Interviewer: How does a binder grip a surface that mixes acidic side chains, a positive charge, small nonpolar patches and exposed backbone? That is the problem posed by this prolyl 4-hydroxylase alpha subunit Fe(2+) 2OG dioxygenase domain-containing protein from leotiomyceta.

The target sequence is: MMEDLQVTRYLEGQQYTNHYDWAANPAARNQTTNRETTFFAVLDVECASCGTRFPKISVDWGVEDERWCNLVDCAAQTELTVRAVAGSAVFWRNLHSDGTGDARTLHAGLPAVGGKKIGLNIWTRRGV

The starting nanobody is: EVQLVESGGGLVQAGGSLRLSCVASGIDVSKAPLAWYRQPPGNERDWVATIFRSFIRYADSVKGRFTVSRDNAKNTLYLQMNSLEPEDTATYYCWDARRKIWGQGTLVTVSS

Predicted structure:
């Protein structure tokens, strides 16, 4: 089941602090489903360092192909940071196979310094 | 033993140039994902430039003025800084993103 598509516009300096796309207690929100997957696409971008940060995911870029650096920040102080590149997208599973939320999917939209970012969220939902 | 040691900082007038060095031990500069960061007085560390094998990328604030390079024979990373401005005043650090290791930093002061 797919949620209605969401277009998000970040204007100069706007950000989205650390959060999960999944709900810890869907019933408390009168929900019978939870967000199983997230697809976030960058439709337009002017800011240079306004990517998506996953602070609980660790990657050793030193053993990977350096061409990944076109899509991720290979020298970031934080763990995984996916660069905002127009026409690119990042996809992740929010839920473990048992339906519980995956804590590794904690993420933030970094501040849009230097201009706007336009994104497209596509969420799929799963019954709880 | 693994370390990064910066040098070459100092006082320079606006419009001037300075070259920083980062000598690596226990890290192969030709292969490691390396970066320069800077910390202005009273602020957090800001990314300046990345070099990882053939990949090179710069912060917008320094593009066209700063150049990162390395000398593999000396196992040394360089930052050439031209057209310096007072806002470039900071302690400059080299960073190994694989090993999560900072150097001690070298202070650059740009006077007007």
């Amino acid at each position: 089941m797919m949620e209605d598509l969401q277009v998000t516009r970040y204007l100069e300096g706007q950000q989205y602090t650390n959060h999960y796309d999944w709900a810890a207690n869907p019933a408390a929100r009168n929900q019978t489903t939870n967000r199983e997957t997230t697809f976030f696409a960058v439709l337009d971008v002017e800011c240079a360092s306004c990517g998506t940060r996953f602070p609980k995911i660790s990657v050793d870029w030193g053993v990977e192909d350096e061409r990944w650096c076109n899509l991720v920040d290979c020298a970031a102080q934080t763990e995984l940071t996916v660069r905002a590149v127009a026409g690119s997208a990042v996809f992740w599973r929010n839920l473990h196979s048992d339906g519980t939320g995956d804590a590794r999917t904690l993420h933030a939209g970094l501040p849009a310094v230097g201009g706007k970012k336009i994104g497209l969220n596509i969420w799929t939902r799963r019954g709880v | 033993e693994v370390q990064l040691v910066e040098s070459g900082g100092g006082l320079v007038q606006a419009g001037g140039s300075l070259r920083l060095s980062c000598v690596a031990s226990g890290i192969d500069v030709s292969k490691a994902p390396l970066a320069w960061y800077r910390q202005p007085p009273g602020n957090e560390r800001d990314w300046v430039a990345t070099i990882f094998r053939s990949f090179i990328r710069y912060a917008d604030s320094v593009k066209g003025r700063f150049t990162v390079s390395r000398d593999n024979a000396k196992n040394t990373l360089y930052l050439q800084m031209n057209s310096l401005e007072p806002e470039d005043t900071a302690t400059y650090y080299c960073w190994d993103a694989r090993r999560k290791i900072w150097g001690q930093g070298t202070l650059v002061t740009v006077s007007s």

Designer: Every structure and binding effect here is computed, not measured. Numbering runs sequentially along each chain, with no antibody scheme. The nanobody's CDR2 loop lies against short target helices carrying Trp61, Glu66 and Cys69, while CDR3 and the framework meet the target loop around Ala75 and Gln77. Each candidate is compared with the baseline, the best design so far.

Interviewer: Does a candidate with S54R and R98Q retain less affinity than the starting baseline?

Designer: Yes, it is predicted to retain less. In the baseline, the binder's Ser54 hydrogen-bonds to target Glu66, and its Arg98 forms a salt bridge with target Asp60. Glutamine gives up that charge pairing, but the candidate has no reliable pose, so I can't say what replaces it or which swap is responsible.

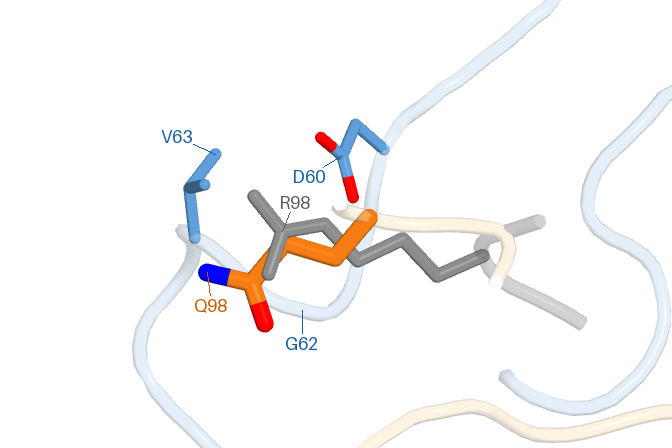
R98Q near target Asp60, Gly62 and Val63, with the old side chain gray, the new one orange and target residues blue. Dashes in these pictures mark polar contacts in a single prediction; the text counts only contacts that most of the models share.

Interviewer: Does A35I with F55M and R57W outperform the baseline?

Designer: No, it is predicted to underperform badly, and its placement is uncertain. The binder's Phe55 rests on target Glu66 and Cys69, and methionine replaces that flat ring with a flexible chain. Tryptophan removes a like-charge pairing between binder Arg57 and target Arg83 but adds bulk, as does isoleucine where binder Ala35 grazes target Ala75. Crowding is one possibility.

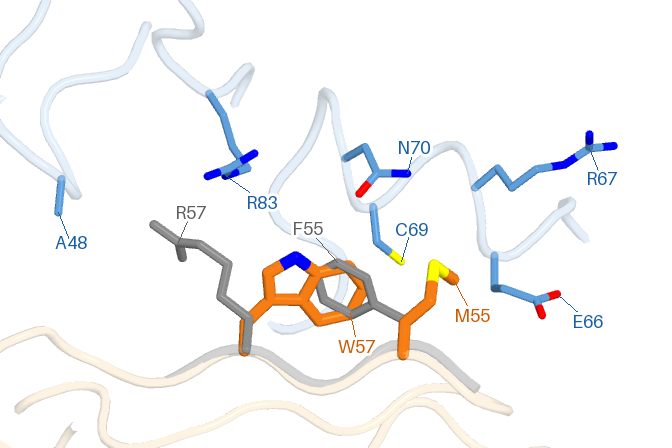
R57W and F55M overlaid on the baseline pose, near target Glu66, Cys69 and Arg83.

Interviewer: Which direction does binding move with P33L, S54R and W95K?

Designer: Downward, in the prediction, with no dependable pose. Besides changing Ser54, this alters binder Pro33, which touches target Gly62, and binder Trp95, which lies against target Ala75 and Gln77 and hydrogen-bonds to the Ala75 backbone. Lysine can donate a hydrogen bond, but probably cannot replace that broad ring.

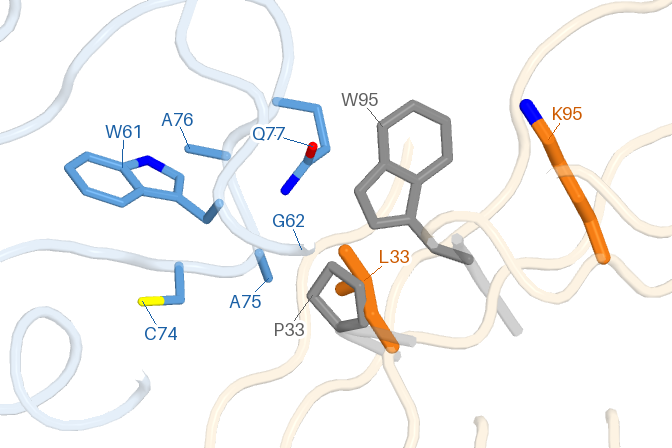
P33L and W95K near target Gly62, Ala75 and Gln77.

Interviewer: Do R53K, F55S and K100R make this a better binder?

Designer: No, a worse one by prediction, and its position is unresolved. Binder Arg53 makes a salt bridge with target Glu66 and a hydrogen bond to the target Gly62 backbone. Lysine keeps the charge but has less scope for bonding in several directions. Serine removes the binder's ring at 55, while its Lys100 only skims target Ala76, Thr78 and Glu79.

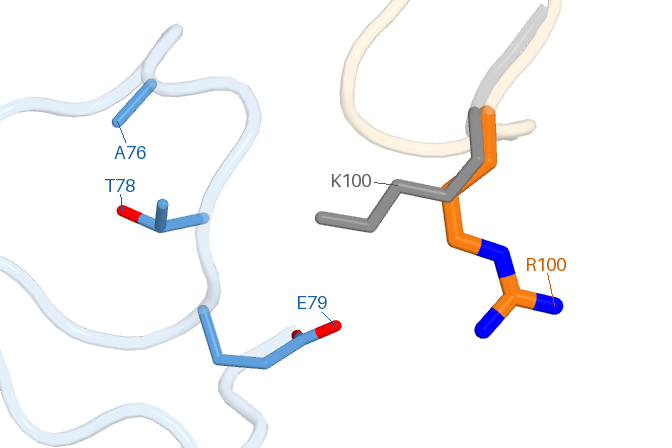
K100R overlaid on the baseline pose, near target Ala76, Thr78 and Glu79.

Interviewer: What happens to affinity with F55N and K100R?

Designer: Predicted affinity falls, and no clear pose emerges. Binder Arg53 is intact this time, so the other swaps suffice for a loss. I suspect asparagine is too small to cover target Glu66 and Cys69 as phenylalanine does, though K100R could contribute.

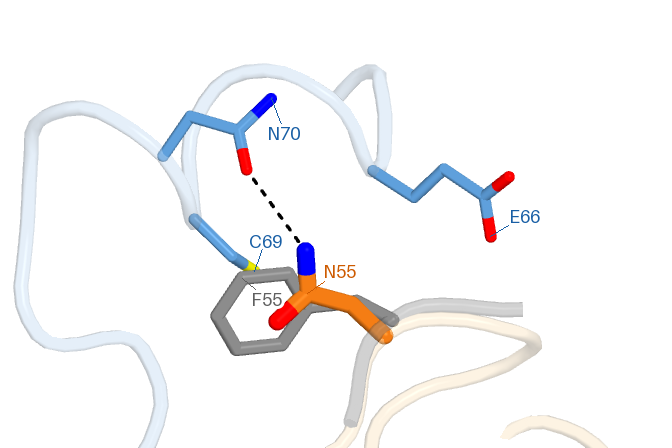
F55N near target Glu66, Cys69 and Asn70.

Interviewer: Would A35M with A97V make binding worse or better?

Designer: Much worse, as modelled. Both binder alanines face target Ala75, with Ala97 nestled against it and Ala35 just in reach. Larger side chains may hold that target loop away, although without a trustworthy pose this remains an inference.

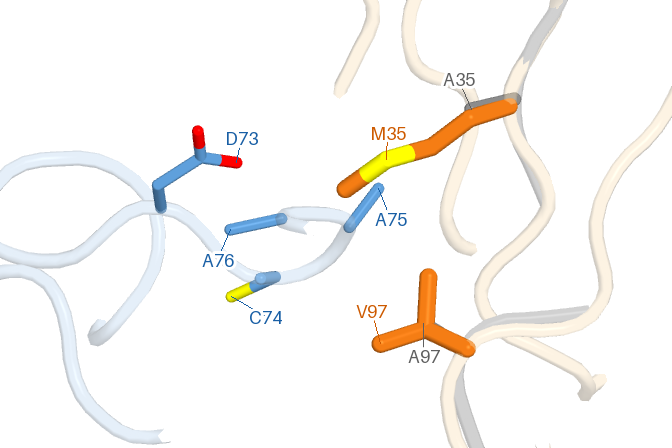
A97V and A35M overlaid on the baseline pose, near target Cys74, Ala75 and Ala76.

Interviewer: Does the candidate with P33E, F52L and R53K retain less affinity?

Designer: Yes, less is expected, and it has no settled placement. Binder Phe52 spans target Trp61, Gly62, Glu66 and Cys69, a patch leucine may cover less fully. Glutamate at binder position 33 also brings negative charge toward an acidic site, and Arg53 changes again. These effects can't be separated.

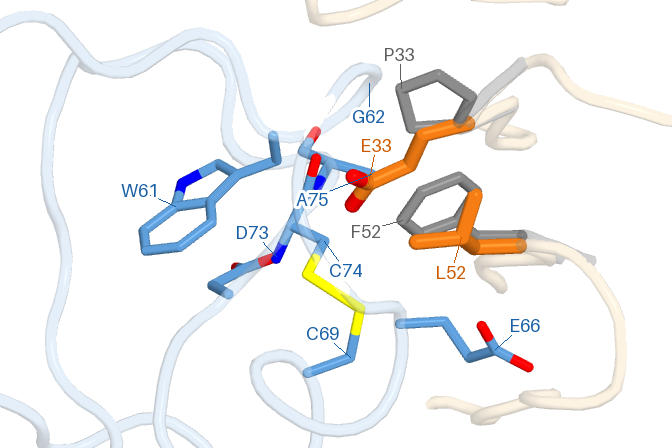
P33E and F52L overlaid on the baseline pose, near target Trp61, Gly62, Glu66 and Cys69.

Interviewer: Does L34M with K100N outperform the baseline?

Designer: No, the prediction has it underperforming, with an uncertain pose. Binder Leu34 makes no lasting target contact, and Lys100 only brushes the target loop near Glu79. The contacts don't explain this loss.

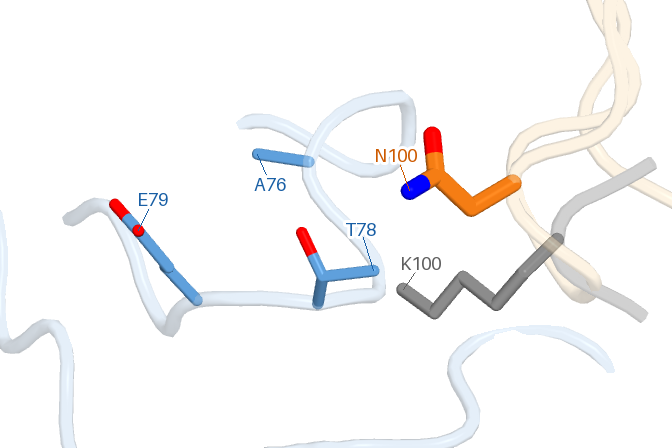
K100N near target Ala76, Thr78 and Glu79.

Interviewer: Which direction does binding move with L34M and F55Y?

Designer: Sharply upward in the prediction, so both swaps enter the baseline. Binder Tyr55 keeps the ring against target Glu66 and Cys69 and also reaches target Asn70. It adds hydrogen bonds to the target's Cys69 backbone and Arg83, which suits a ring tipped with a hydroxyl. Binder Pro33 shifts from target Gly62 to Cys74. Binder Met34 has no steady target contact, so tyrosine is the likelier cause, though it isn't tested alone.

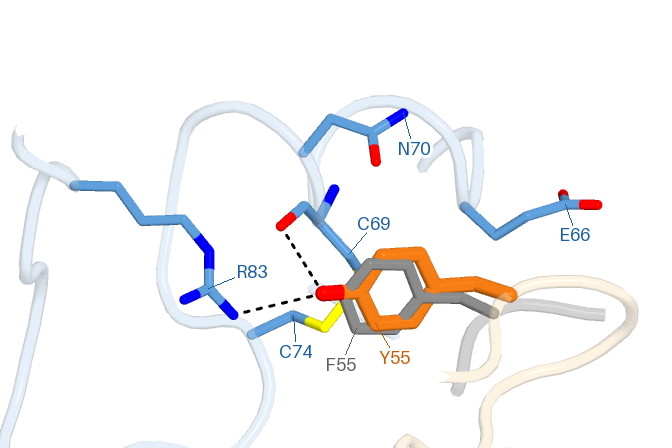
F55Y near target Glu66, Cys69, Asn70 and Arg83.

Interviewer: Do P33K and R53L make that new baseline a better binder?

Designer: No, a far worse one by prediction, with no reliable pose. Binder Arg53 now bonds to the backbone of target Gly62 and Glu64 while pairing with Glu66, and a leucine side chain can do neither. Lysine also puts a long, charged chain where binder Pro33 fits against target Trp61, Cys74 and Ala75.

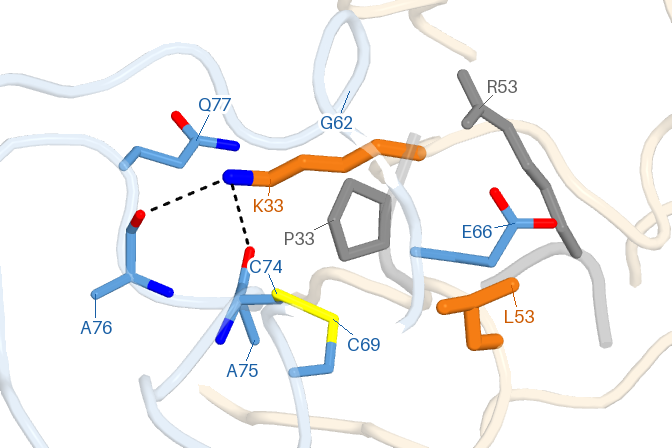
P33K and R53L near target Gly62, Glu66, Cys74 and Ala75.

Interviewer: What happens to affinity with S54Y and Y55M?

Designer: Computed affinity falls steeply, and the placement becomes doubtful. Methionine lacks both the ring and the hydroxyl that binder Tyr55 presents to target Cys69 and Arg83. A tyrosine next door, replacing binder Ser54 and its bond to target Glu66, apparently doesn't compensate.

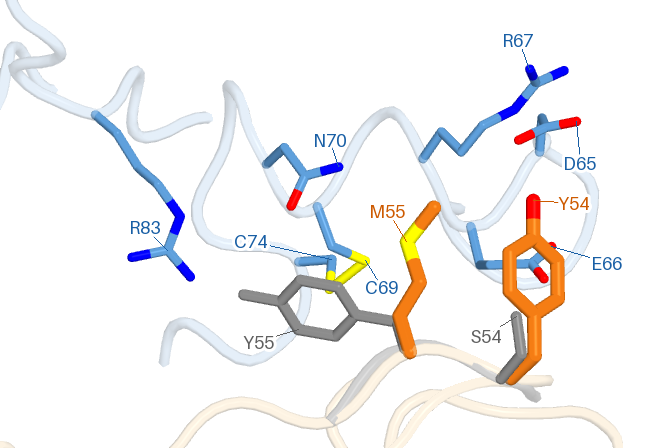
Y55M and S54Y overlaid on the baseline pose, near target Glu66, Cys69 and Arg83.

Interviewer: Would S54E, Y55N and K100R make binding worse or better?

Designer: Far worse, as modelled, and no firm pose is found. Glutamate at binder position 54 would face target Glu66, inviting repulsion, and asparagine lacks tyrosine's reach. Binder Lys100 hydrogen-bonds to the target Ala76 backbone in this baseline, so arginine may disturb that too.

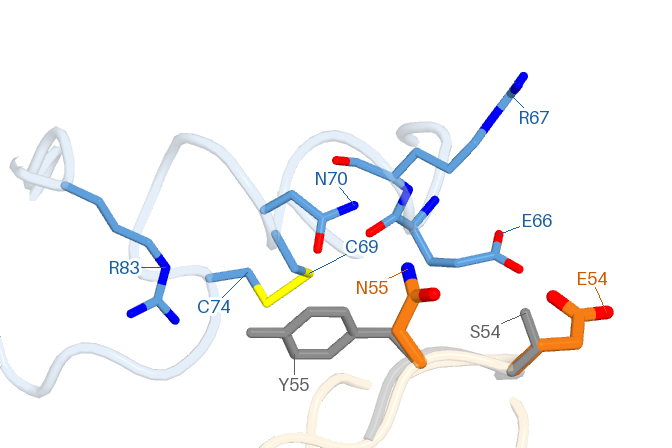
Y55N and S54E overlaid on the baseline pose, near target Glu66, Cys69 and Arg83.

Interviewer: Does the candidate with P33A, S54D and Y55N retain less affinity?

Designer: Yes, far less is predicted, again without a clear pose. Aspartate is shorter than glutamate but still brings negative charge toward target Glu66. The binder also loses Tyr55 and the proline ring beside target Trp61, so repulsion is only one possible cause.

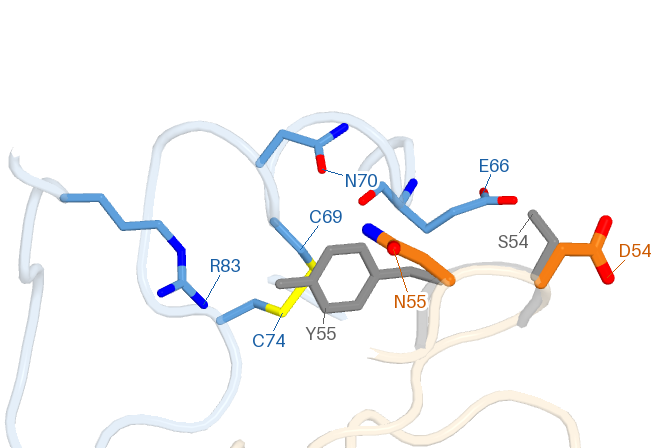
Y55N and S54D overlaid on the baseline pose, near target Glu66, Cys69 and Arg83.

Interviewer: Does R53Q with Y55Q outperform the baseline?

Designer: No, it is expected to underperform by a wide margin, and its position is uncertain. Glutamine can hydrogen-bond, but it has neither binder Arg53's charge for target Glu66 nor binder Tyr55's flat face for target Cys69. Polarity alone seems insufficient for this pair.

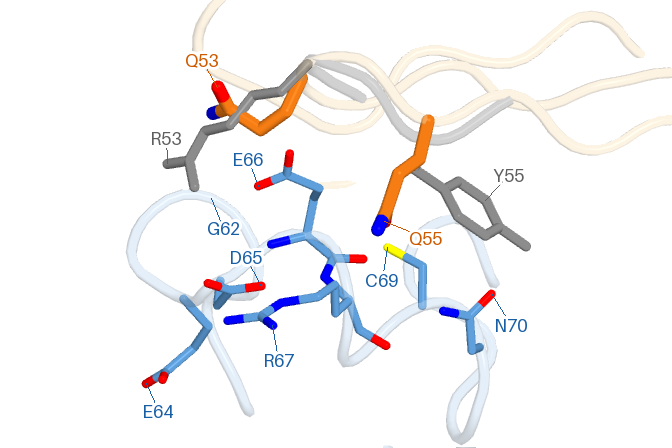
Y55Q and R53Q overlaid on the baseline pose, near target Gly62, Glu64, Glu66 and Cys69.

Interviewer: Which direction does binding move with S54R, R57E and R98Q?

Designer: Upward, by prediction, and all three join the baseline. Binder Glu57 turns the like-charge pairing with target Arg83 into a salt bridge. Binder Arg54 takes over the salt bridge to target Glu66 from Arg53, which gains a bond to the target Trp61 backbone. Binder Gln98 trades the salt bridge with target Asp60 for bonds to the backbone of target Val59 and Trp61. Meanwhile, binder Phe52 leaves target Gly62, and binder Tyr55 leaves target Asn70.

S54R and R98Q lose ground as a pair in the starting design, so context matters. Glu57 may make the difference, but Met34 and Tyr55 are also present now.

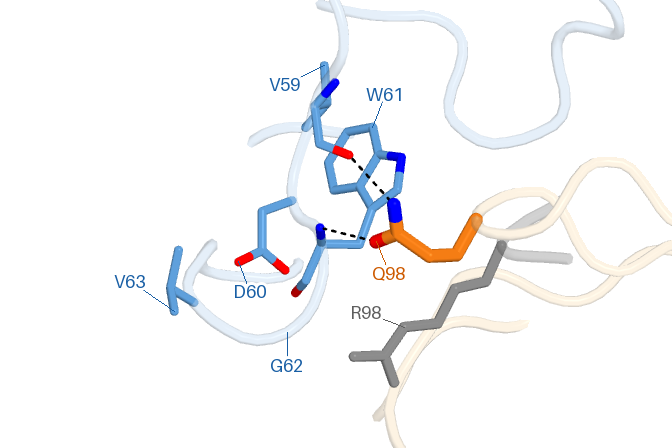
R98Q near target Val59, Asp60 and Trp61.

Interviewer: Do R53I and Y55W make this a better binder?

Designer: No, a much worse one in the prediction, with no dependable pose. Isoleucine's side chain cannot bond to the target backbone at Trp61, Gly62 and Glu64 as binder Arg53 does. Tryptophan is aromatic, but it is bulkier than tyrosine and has no hydroxyl for target Arg83. Either swap could be responsible.

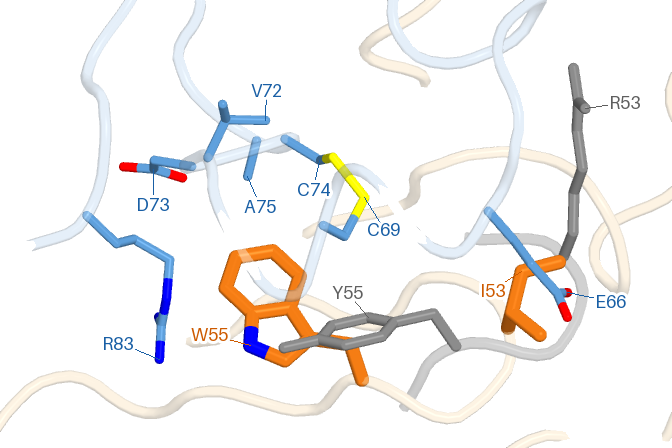
Y55W and R53I near target Glu66, Cys69 and Arg83.

Interviewer: What happens to affinity with Y55Q and K100N?

Designer: Predicted affinity drops heavily, and the pose is unresolved. The binder again gives up Tyr55's ring against target Glu66 and Cys69. Its Lys100 now bonds to the backbone of target Ala76 and Thr78, which the shorter asparagine may not reach.

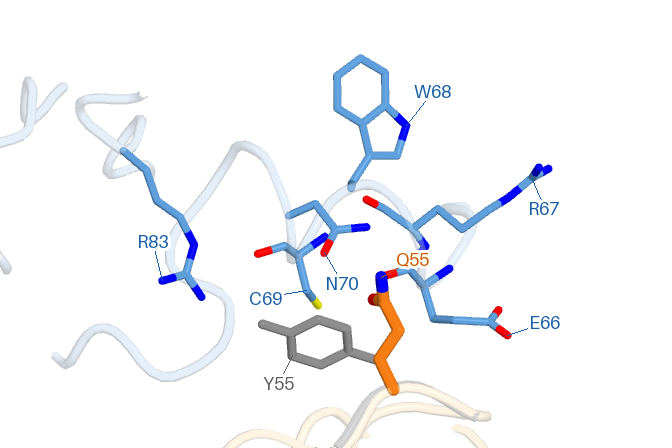
Y55Q overlaid on the baseline pose, near target Glu66, Cys69 and Arg83.

Interviewer: Which design comes out best overall?

Designer: The one carrying L34M, S54R, F55Y, R57E and R98Q. It is predicted to bind far better than the start, and its modelled interface is confident.

Its sequence is: EVQLVESGGGLVQAGGSLRLSCVASGIDVSKAPMAWYRQPPGNERDWVATIFRRYIEYADSVKGRFTVSRDNAKNTLYLQMNSLEPEDTATYYCWDAQRKIWGQGTLVTVSS

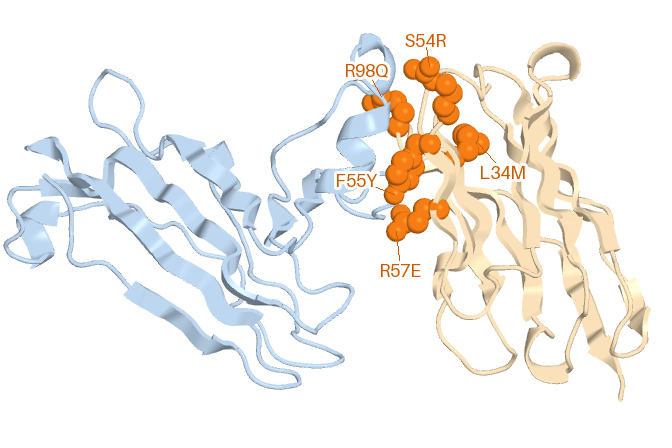
The whole final complex, with the target pale blue, the binder pale orange and side chains that differ from the start as orange spheres.

Interviewer: So what does this target want from a binder?

Designer: The predictions favor a CDR2 that matches both shape and charge. Binder Phe52 and Tyr55 lay rings against the helix carrying target Glu66 and Cys69, with tyrosine also bonding to backbone and to target Arg83. Arginine at binder position 53 serves the target backbone, arginine at 54 pairs with target Glu66, and glutamate at 57 answers target Arg83.

Around that core, binder Gln98 and Lys100 offer hydrogen bonds to exposed target backbone, and binder Pro33 fits against target Trp61 and Cys74. The binder's Tyr37, Thr50, Trp95 and Trp102 hold the target loop at Ala75 and Gln77, though of these only Trp95 is ever varied.

The predictions argue against replacing the binder's Tyr55, Arg53 or Pro33, putting acids at 54, or enlarging its alanines at 35 and 97. Because every swap comes with others, these are patterns across candidates, and a swap that loses in one setting can belong to a gain in another.